# Computed mutational analysis of a nanobody against a DUF1844 domain-containing protein

## Target and starting design

The target was a DUF1844 domain-containing protein, named for a conserved domain of unknown function; the sequence below may cover one domain of it. The binder was a nanobody, a single-domain antibody fragment. All structures and outcomes described here were computed, not measured. Residues are numbered sequentially along each chain.

Target sequence: MKPNDDAAMSGEPEQTPERPTPAFGTLLPMRDLAFSMLSLLIETAAGNLHSEAPPRDAAPDLREARCAIDAANALLASVKPILENEATLAIEGMLTQLQIEYVRSLSKTR

Starting nanobody sequence: QVQLVESGGGLVQPGGSLRLSCAASGSILYSDRLGWYRQAPGEQRESVASMNSGGITNYADSVKGRFTISRDNAKNTVALQMNSLKPEDTAVYYCHARLLGSAGFQDYWGQGTQVTVSS

Modelled complex:
Amino acid sequence: MKPNDDAAMSGEPEQTPERPTPAFGTLLPMRDLAFSMLSLLIETAAGNLHSEAPPRDAAPDLREARCAIDAANALLASVKPILENEATLAIEGMLTQLQIEYVRSLSKTR
Amino acid sequence: QVQLVESGGGLVQPGGSLRLSCAASGSILYSDRLGWYRQAPGEQRESVASMNSGGITNYADSVKGRFTISRDNAKNTVALQMNSLKPEDTAVYYCHARLLGSAGFQDYWGQGTQVTVSS
Repeated sequence: MKPNDDAAMSGEPEQTPERPTPAFGTLLPMRDLAFSMLSLLIETAAGNLHSEAPPRDAAPDLREARCAIDAANALLASVKPILENEATLAIEGMLTQLQIEYVRSLSKTR
Repeated sequence: QVQLVESGGGLVQPGGSLRLSCAASGSILYSDRLGWYRQAPGEQRESVASMNSGGITNYADSVKGRFTISRDNAKNTVALQMNSLKPEDTAVYYCHARLLGSAGFQDYWGQGTQVTVSS
């Protein structure tokens, strides 16, 4: 029977990391990476369309909003085959609403 | 992350009106789902009104024609106009948002605002 002298300080508290933490250098599945990138692009577009949800210290910029929307649409088109249909439909709806608001903002700046 | 804060609750007589508002610390208006839920004492939380990313609304049968959900993209708020209030509308009302985050879609809830309809 092996004594637990070395483990007496830490052996029992580590009973269960129920899910393993990804090892250093482990690649994320493209599904997870796509969600992360789409989320950031949507936040960037929204922050550049509405003064009341500002970036930390920058005014809304419609050129940044357009770029983020266009990038998000292109990314979604590329990753559609690996996303669930319901997720794809939800993200398409979000991007459509961002596009509508972008066009409204252009009309105000004419 | 995103914090939701309700306002506009209170005490009102039957037949009266209230307008609830929900403000968020991050963008909620391009969300997968926005809405209002309520929970009366001893009951389960139920959906009252919701709006999807395309703007399609759904209402509980008990509130159709009396309640209207709306959003204000410029103010980053969602609201619930409640007209013709009845005692059975008495509940805690919760703002809800389902947002795309770095880990996929996530649900966020406010802490609730009390609505009391009483003579």

The modeled site was formed mostly by target helices. It combined a nonpolar surface, including Phe35, Leu38, Ala87, Ala90, Ile91 and Met94, with a more polar edge near His50, Gln97 and Glu101. In the starting design, binder Tyr30 in CDR1 lay against Ala46, His50, Gln97, Leu98 and Glu101 and hydrogen-bonded to His50. CDR3 supplied Leu100 and Phe105, which covered much of the nonpolar surface.

## Asp32Val + Ser53Gln

The modeled complex suggested that Asp32Val + Ser53Gln, versus the best design so far, greatly loosened binding to the target. The candidate was not carried forward. Binder Asp32, in CDR1, had rested against target Ala90, and Ser53, in CDR2, against Met94. Neither replacement could be placed reliably. The pair removed a negative charge and enlarged a small side chain, and either change may have contributed.

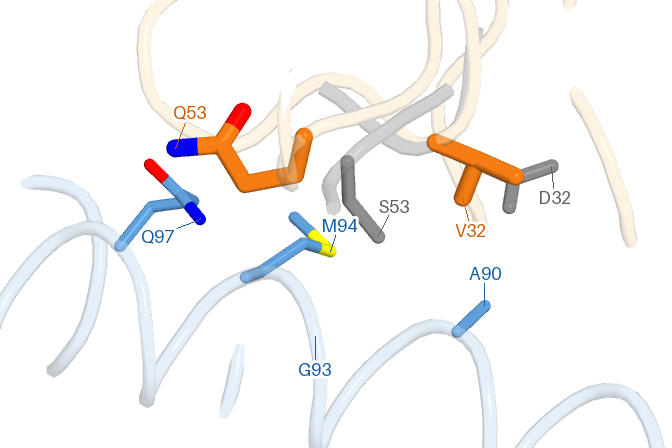
Asp32Val + Ser53Gln near target Ala90, Gly93, Met94 and Gln97, with old side chains gray, new ones orange and target residues blue; the variant is laid onto the earlier pose. In every panel, a dashed line is a polar contact in that particular model; the text follows the consensus of the predictions, so the two can differ.

## Tyr30Met + Ser102Lys

Against the best design so far, Tyr30Met + Ser102Lys likely won on binding by a large predicted margin, and it became the new best. Binder Tyr30 had covered target Ala46, Gln97, Leu98 and Glu101 and hydrogen-bonded to His50. The binder shifted, and Met30 instead met Ser39, Ile42 and Glu43. Leu29 moved onto Ala46 and Leu98, while the Ser53 side chain hydrogen-bonded to the backbone of Ala90. In CDR3, Lys102 kept the Ser36 contact, but Leu100 lost Leu38, Ile91 and its backbone hydrogen bond to Ser39. Flexible, nonpolar Met30 may have suited the new position, although this pair alone could not separate the two mutations.

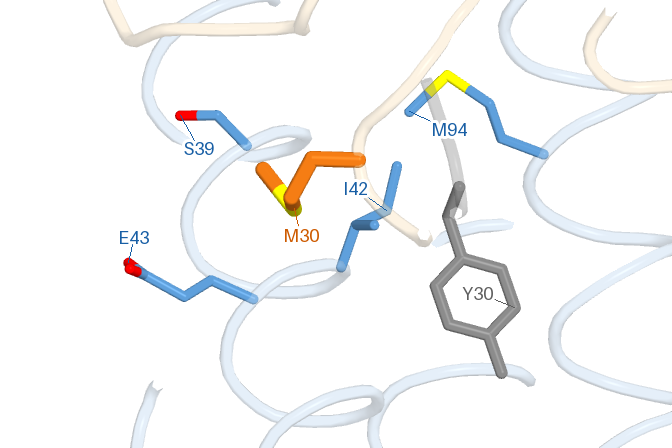
Tyr30Met near target Ser39, Ile42, Glu43 and Met94, with the old binder laid onto the new pose.

## Leu29Lys + Lys102Pro

Following Leu29Lys + Lys102Pro, the predicted binder–target complex showed severely impaired binding, and the best design so far was kept. Binder Leu29, in CDR1, had lain against target Ala46 and Leu98; Lys102, in CDR3, had touched Ser36. The model gave no dependable position for either new residue. Placing a charge where Leu29 had met nonpolar side chains was probably unfavorable, but the loss of Lys102 could also have mattered.

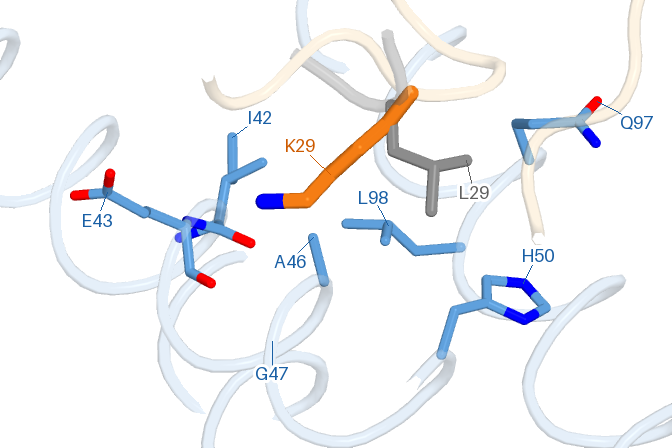
Leu29Lys near target residues including Ile42, Glu43, Ala46, His50 and Leu98, with the variant laid onto the earlier pose.

## Met30Phe

Had Met30Phe gone ahead, the best design so far was predicted to remain much the better binder of the target. The mutation was set aside. Binder Phe30 kept Met30's contacts with target Ile42 and Glu43 but lost Ser39, and framework residue Ala74 no longer reached His50. Both side chains are largely nonpolar, so hydrophobicity alone did not account for the result. The rigid aromatic ring may have fitted less well than flexible Met.

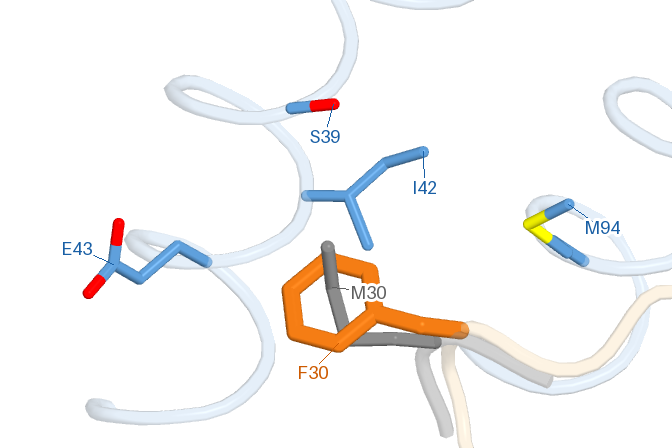
Met30Phe near target Ser39, Ile42, Glu43 and Met94.

## Asp32Thr

The modeled complex suggested that Asp32Thr, versus the best design so far, greatly loosened binding to the target, so Asp32 was retained. In CDR1, it had rested against target Ala90; Thr32 had no trustworthy placement. This single mutation removed the negative charge while keeping a polar side chain. The charge may therefore have been important, but contact with nonpolar Ala90 did not show why.

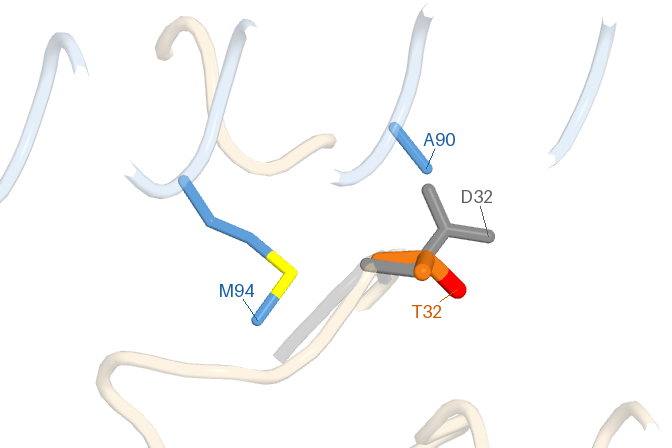
Asp32Thr near target Ala90 and Met94, with the variant laid onto the earlier pose.

## Gly104Ser

Against the best design so far, Gly104Ser likely lost on binding by a large predicted margin, and it was not adopted. Binder Gly104, in CDR3, had only grazed target Phe35. Ser104 made similarly slight contact with Phe35 and Glu18, but the binder moved: Met30 lost Ser39 and Ile42, and Ser53 lost Met94. Even a small added side chain may have been poorly tolerated here.

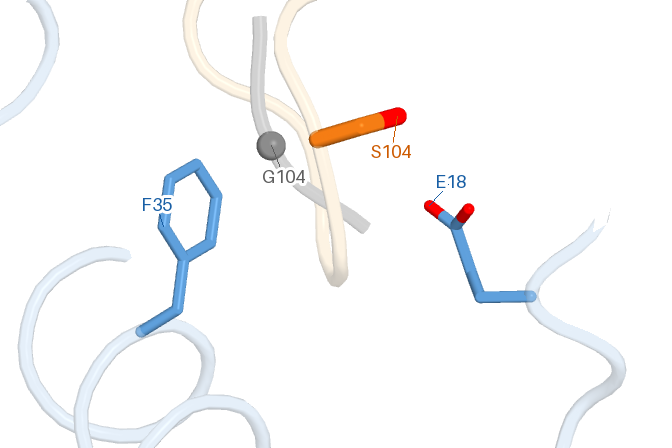
Gly104Ser near target Glu18 and Phe35.

## Phe105Met + Tyr108Phe

Following Phe105Met + Tyr108Phe, the predicted complex showed severely impaired binding, leaving the best design so far unchanged. Binder Phe105, in CDR3, had covered target Ala87, Ala90 and Met94, whereas Tyr108, further along the loop, had no steady target contact. Neither substitute was confidently positioned. Losing the aromatic ring at position 105 offered a plausible explanation, though the paired mutation left it unproven.

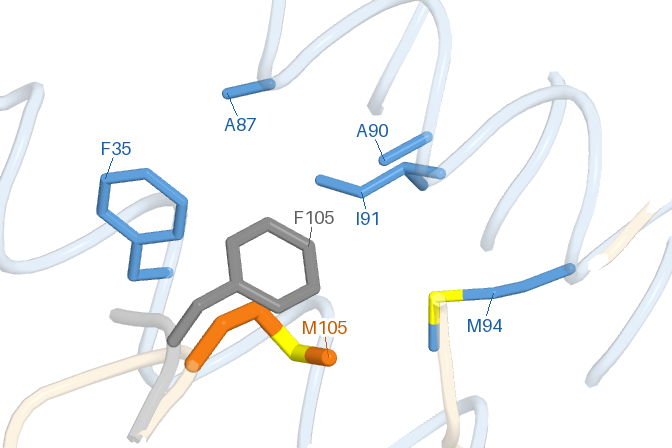
Phe105Met near target Phe35, Ala87, Ala90, Ile91 and Met94, with the variant laid onto the earlier pose.

## Leu29Asn + Gly104Phe

Had Leu29Asn + Gly104Phe been taken forward, the best design so far was expected to remain much the better binder. This candidate was dropped. Binder Leu29 had contacted target Ala46 and Leu98, while Gly104 had skimmed Phe35; the new side chains had no reliable positions. One mutation put a polar group in a nonpolar contact, and the other added a large ring where there had been no side chain. Either could have been harmful.

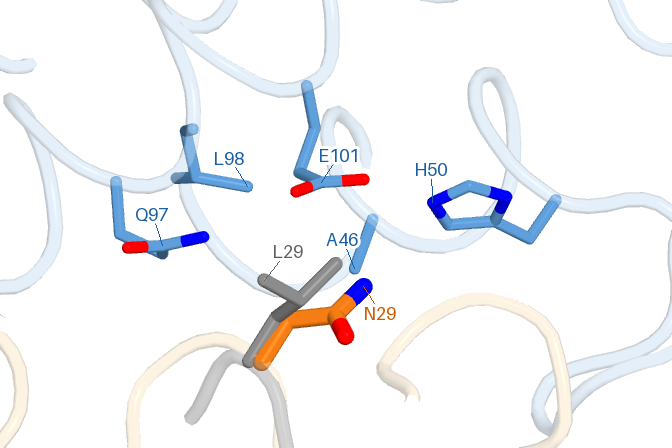
Leu29Asn near target Ala46, His50, Gln97, Leu98 and Glu101, with the variant laid onto the earlier pose.

## Met30Tyr

The modeled complex suggested that Met30Tyr, versus the best design so far, greatly loosened binding to the target, and Met30 was kept. Binder Tyr30 left target Ser39, Ile42 and Glu43 for Ala46, Gln97 and Leu98, with a hydrogen bond to His50. As the binder shifted, Leu100 regained Leu38, Ile91 and its backbone hydrogen bond to Ser39. Leu29 lost Ala46 and Leu98, and Ser53 lost its hydrogen bond to the Ala90 backbone. The added polar contacts evidently did not compensate in the prediction. With Lys102 present throughout, this comparison isolated a preference for Met over Tyr.

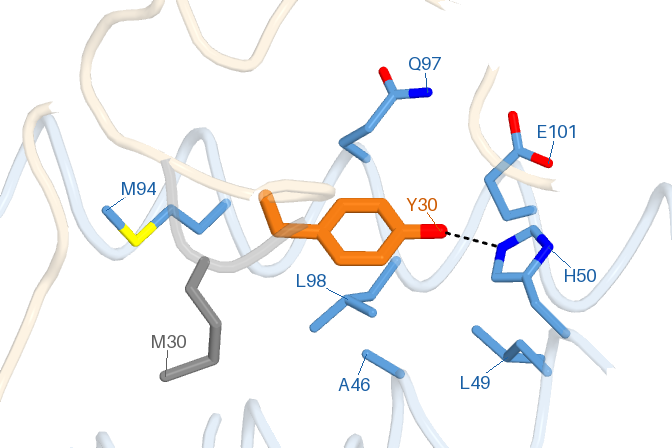
Met30Tyr near target residues including Ala46, His50, Gln97, Leu98 and Glu101.

## Leu29Val

Against the best design so far, Leu29Val likely lost on binding by a wide predicted margin, and it was not carried forward. Binder Val29 still touched target Ala46 and Leu98, as Leu29 had. Ser53 even gained contact with Ala90, and Leu100 with Ile91. The listed contacts therefore did not explain the decline; the shorter Val side chain may have filled the space less completely.

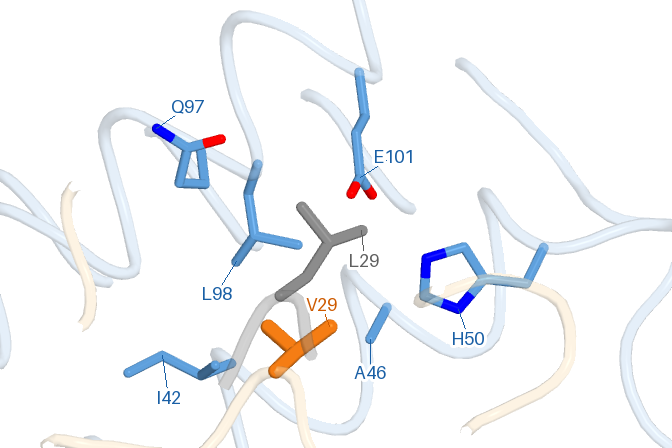
Leu29Val near target Ile42, Ala46, His50, Gln97, Leu98 and Glu101.

## Met30Trp + Ala103Tyr

Following Met30Trp + Ala103Tyr, the predicted complex showed severely impaired binding, and the best design so far stood. Binder Met30 had engaged target Ser39, Ile42 and Glu43, while Ala103, in CDR3, had no steady target contact. Neither large aromatic replacement settled into a credible position. Their added bulk may have disturbed the fit, but the separate effects were unresolved.

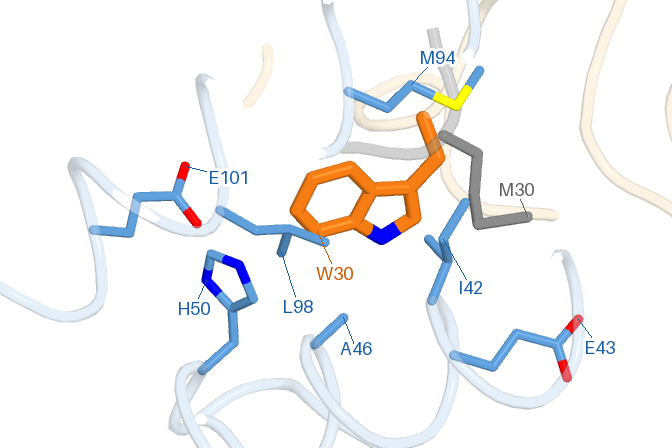
Met30Trp near target residues including Ile42, Glu43, Ala46, His50 and Leu98.

## Asp32Trp + Ser53Leu

Had Asp32Trp + Ser53Leu been accepted, the best design so far was predicted to remain much the better binder. The pair was rejected. Binder Asp32 had touched target Ala90; Ser53 had met Gly93 and Met94 and hydrogen-bonded through its side chain to the Ala90 backbone. The substitutes could not be placed with confidence. Both were larger and nonpolar, and Leu53 could not replace the side-chain hydrogen bond.

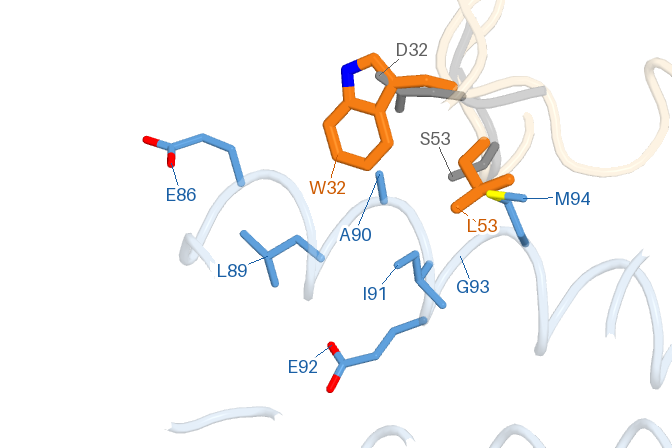
Asp32Trp + Ser53Leu near target residues including Glu86, Ala90, Ile91, Gly93 and Met94, with the variant laid onto the earlier pose.

## Leu100Asn + Asp107Ala

The modeled complex suggested that Leu100Asn + Asp107Ala, versus the best design so far, greatly loosened binding to the target, so neither mutation was kept. Binder Leu100, in CDR3, had lain against target Phe35, Ser39 and Met94; Asp107 had no steady target contact. The new residues lacked dependable positions. Polar Asn was probably a poor substitute for Leu beside Phe35 and Met94, although Asp107Ala may also have contributed.

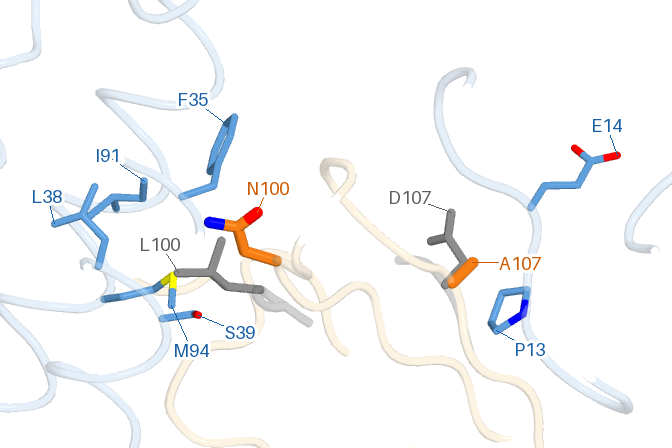
Leu100Asn + Asp107Ala near target residues including Phe35, Leu38, Ser39, Ile91 and Met94, with the variant laid onto the earlier pose.

## Leu100Phe + Gln106Arg

Against the best design so far, Leu100Phe + Gln106Arg likely tied on binding, and the existing best was retained. Binder Phe100 kept the contacts with target Phe35, Ser39 and Met94 and added Leu38, Ile42 and Ile91. Lys102 gained a backbone hydrogen bond to Ser39. Elsewhere, framework contacts from Ala74 to His50 and Asn76 to Pro54 disappeared, while position 106 remained without steady contact. These gains and losses may have offset one another.

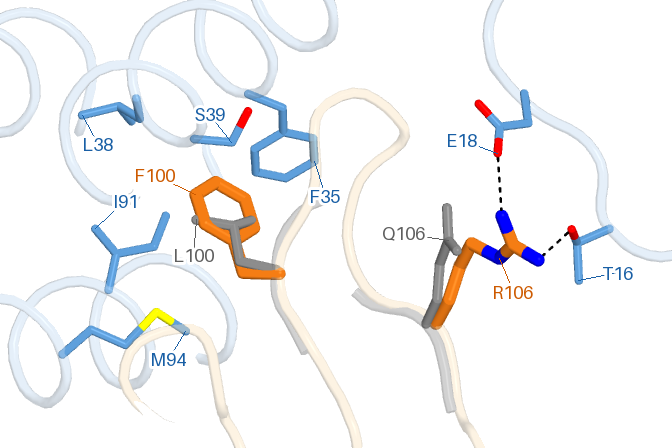
Leu100Phe + Gln106Arg near target residues including Glu18, Phe35, Leu38, Ser39, Ile91 and Met94.

## Tyr108Arg

Following Tyr108Arg, the predicted complex showed plainly improved binding, and this candidate became the new best. Position 108, late in CDR3, had no steady target contact before or after the mutation. Elsewhere, binder Asp32 gained target Met94, while Ser53 lost Gly93 and its hydrogen bond to the Ala90 backbone. These changes did not clearly explain the improvement. The new positive charge may have acted indirectly, but that remained speculative.

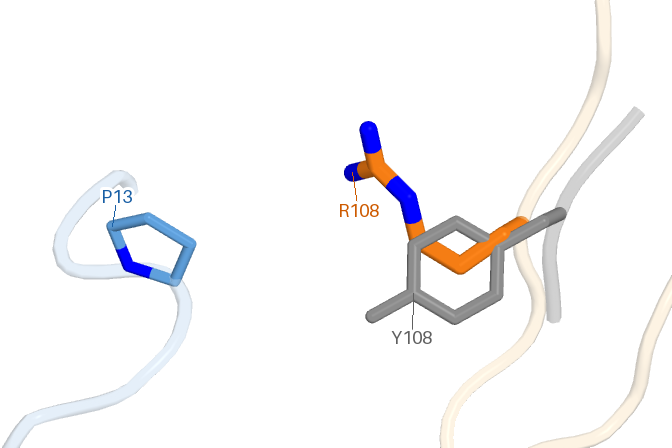
Tyr108Arg near target Pro13.

## Ser53Ala + Ala103Gly

Had Ser53Ala + Ala103Gly gone ahead, the best design so far was predicted to remain much the better binder, and it was kept. Binder Ser53 had rested against target Met94, whereas Ala53 moved to Ser36 as the pose shifted. Gly103 lost the faint contact Ala103 had made with Phe35, and framework residue Asn76 lost target Ala53. Losing the polar Ser53 side chain may have contributed, but the paired mutations could not be separated.

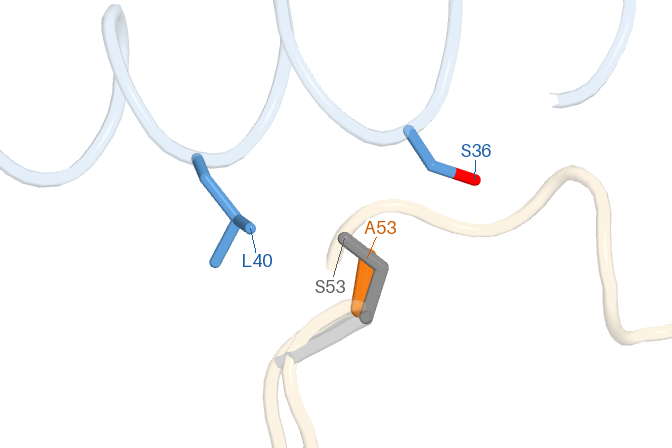
Ser53Ala near target Ser36 and Leu40, with the old binder laid onto the new pose.

## Overall best design

The overall best design carried Tyr30Met + Ser102Lys + Tyr108Arg and was predicted to bind far better than the starting nanobody.

Final nanobody sequence: QVQLVESGGGLVQPGGSLRLSCAASGSILMSDRLGWYRQAPGEQRESVASMNSGGITNYADSVKGRFTISRDNAKNTVALQMNSLKPEDTAVYYCHARLLGKAGFQDRWGQGTQVTVSS

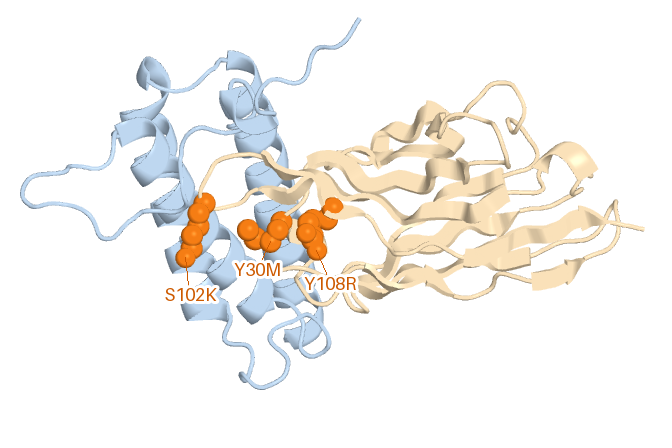
The whole final complex, with the target pale blue, the binder pale orange and side chains changed from the start shown as orange spheres.

## What this target wants from a binder

The predictions favored a nonpolar CDR1 contact at binder positions 29 and 30. Leu29 met target Ala46, Leu98 and Glu101 in the final model; even Val was predicted to be much worse. Met30 met Ser39, Ile42 and Glu43, and single mutations to Phe or Tyr both fared far worse. A flexible nonpolar side chain was therefore favored over an aromatic one there, even when Tyr gained a hydrogen bond.

In CDR3, position 100 favored a sizable nonpolar side chain against Phe35, Ser39 and Met94. Leu was retained, and Phe tied when paired with Gln106Arg. Phe105 remained the preferred choice against Ala87, Ala90, Ile91 and Met94, although its only replacement was tested with another mutation. Gly104 was best left without a side chain: Ser alone was predicted to be harmful.

Asp32 was also worth preserving, since Thr alone fared far worse, though its contacts with Ala90 and Met94 did not reveal why. Small, polar Ser53 was the cautious choice beside Met94; all its replacements were tested in pairs. Lys102 belonged to the best design and touched Ser36, but its separate benefit was never isolated. Arg108 was favored on its own despite lacking steady target contact.

Overall, the predictions favored preserving the nonpolar contacts, avoiding aromatic residues at position 30 and added bulk at position 104, and not judging a mutation by its direct contacts alone.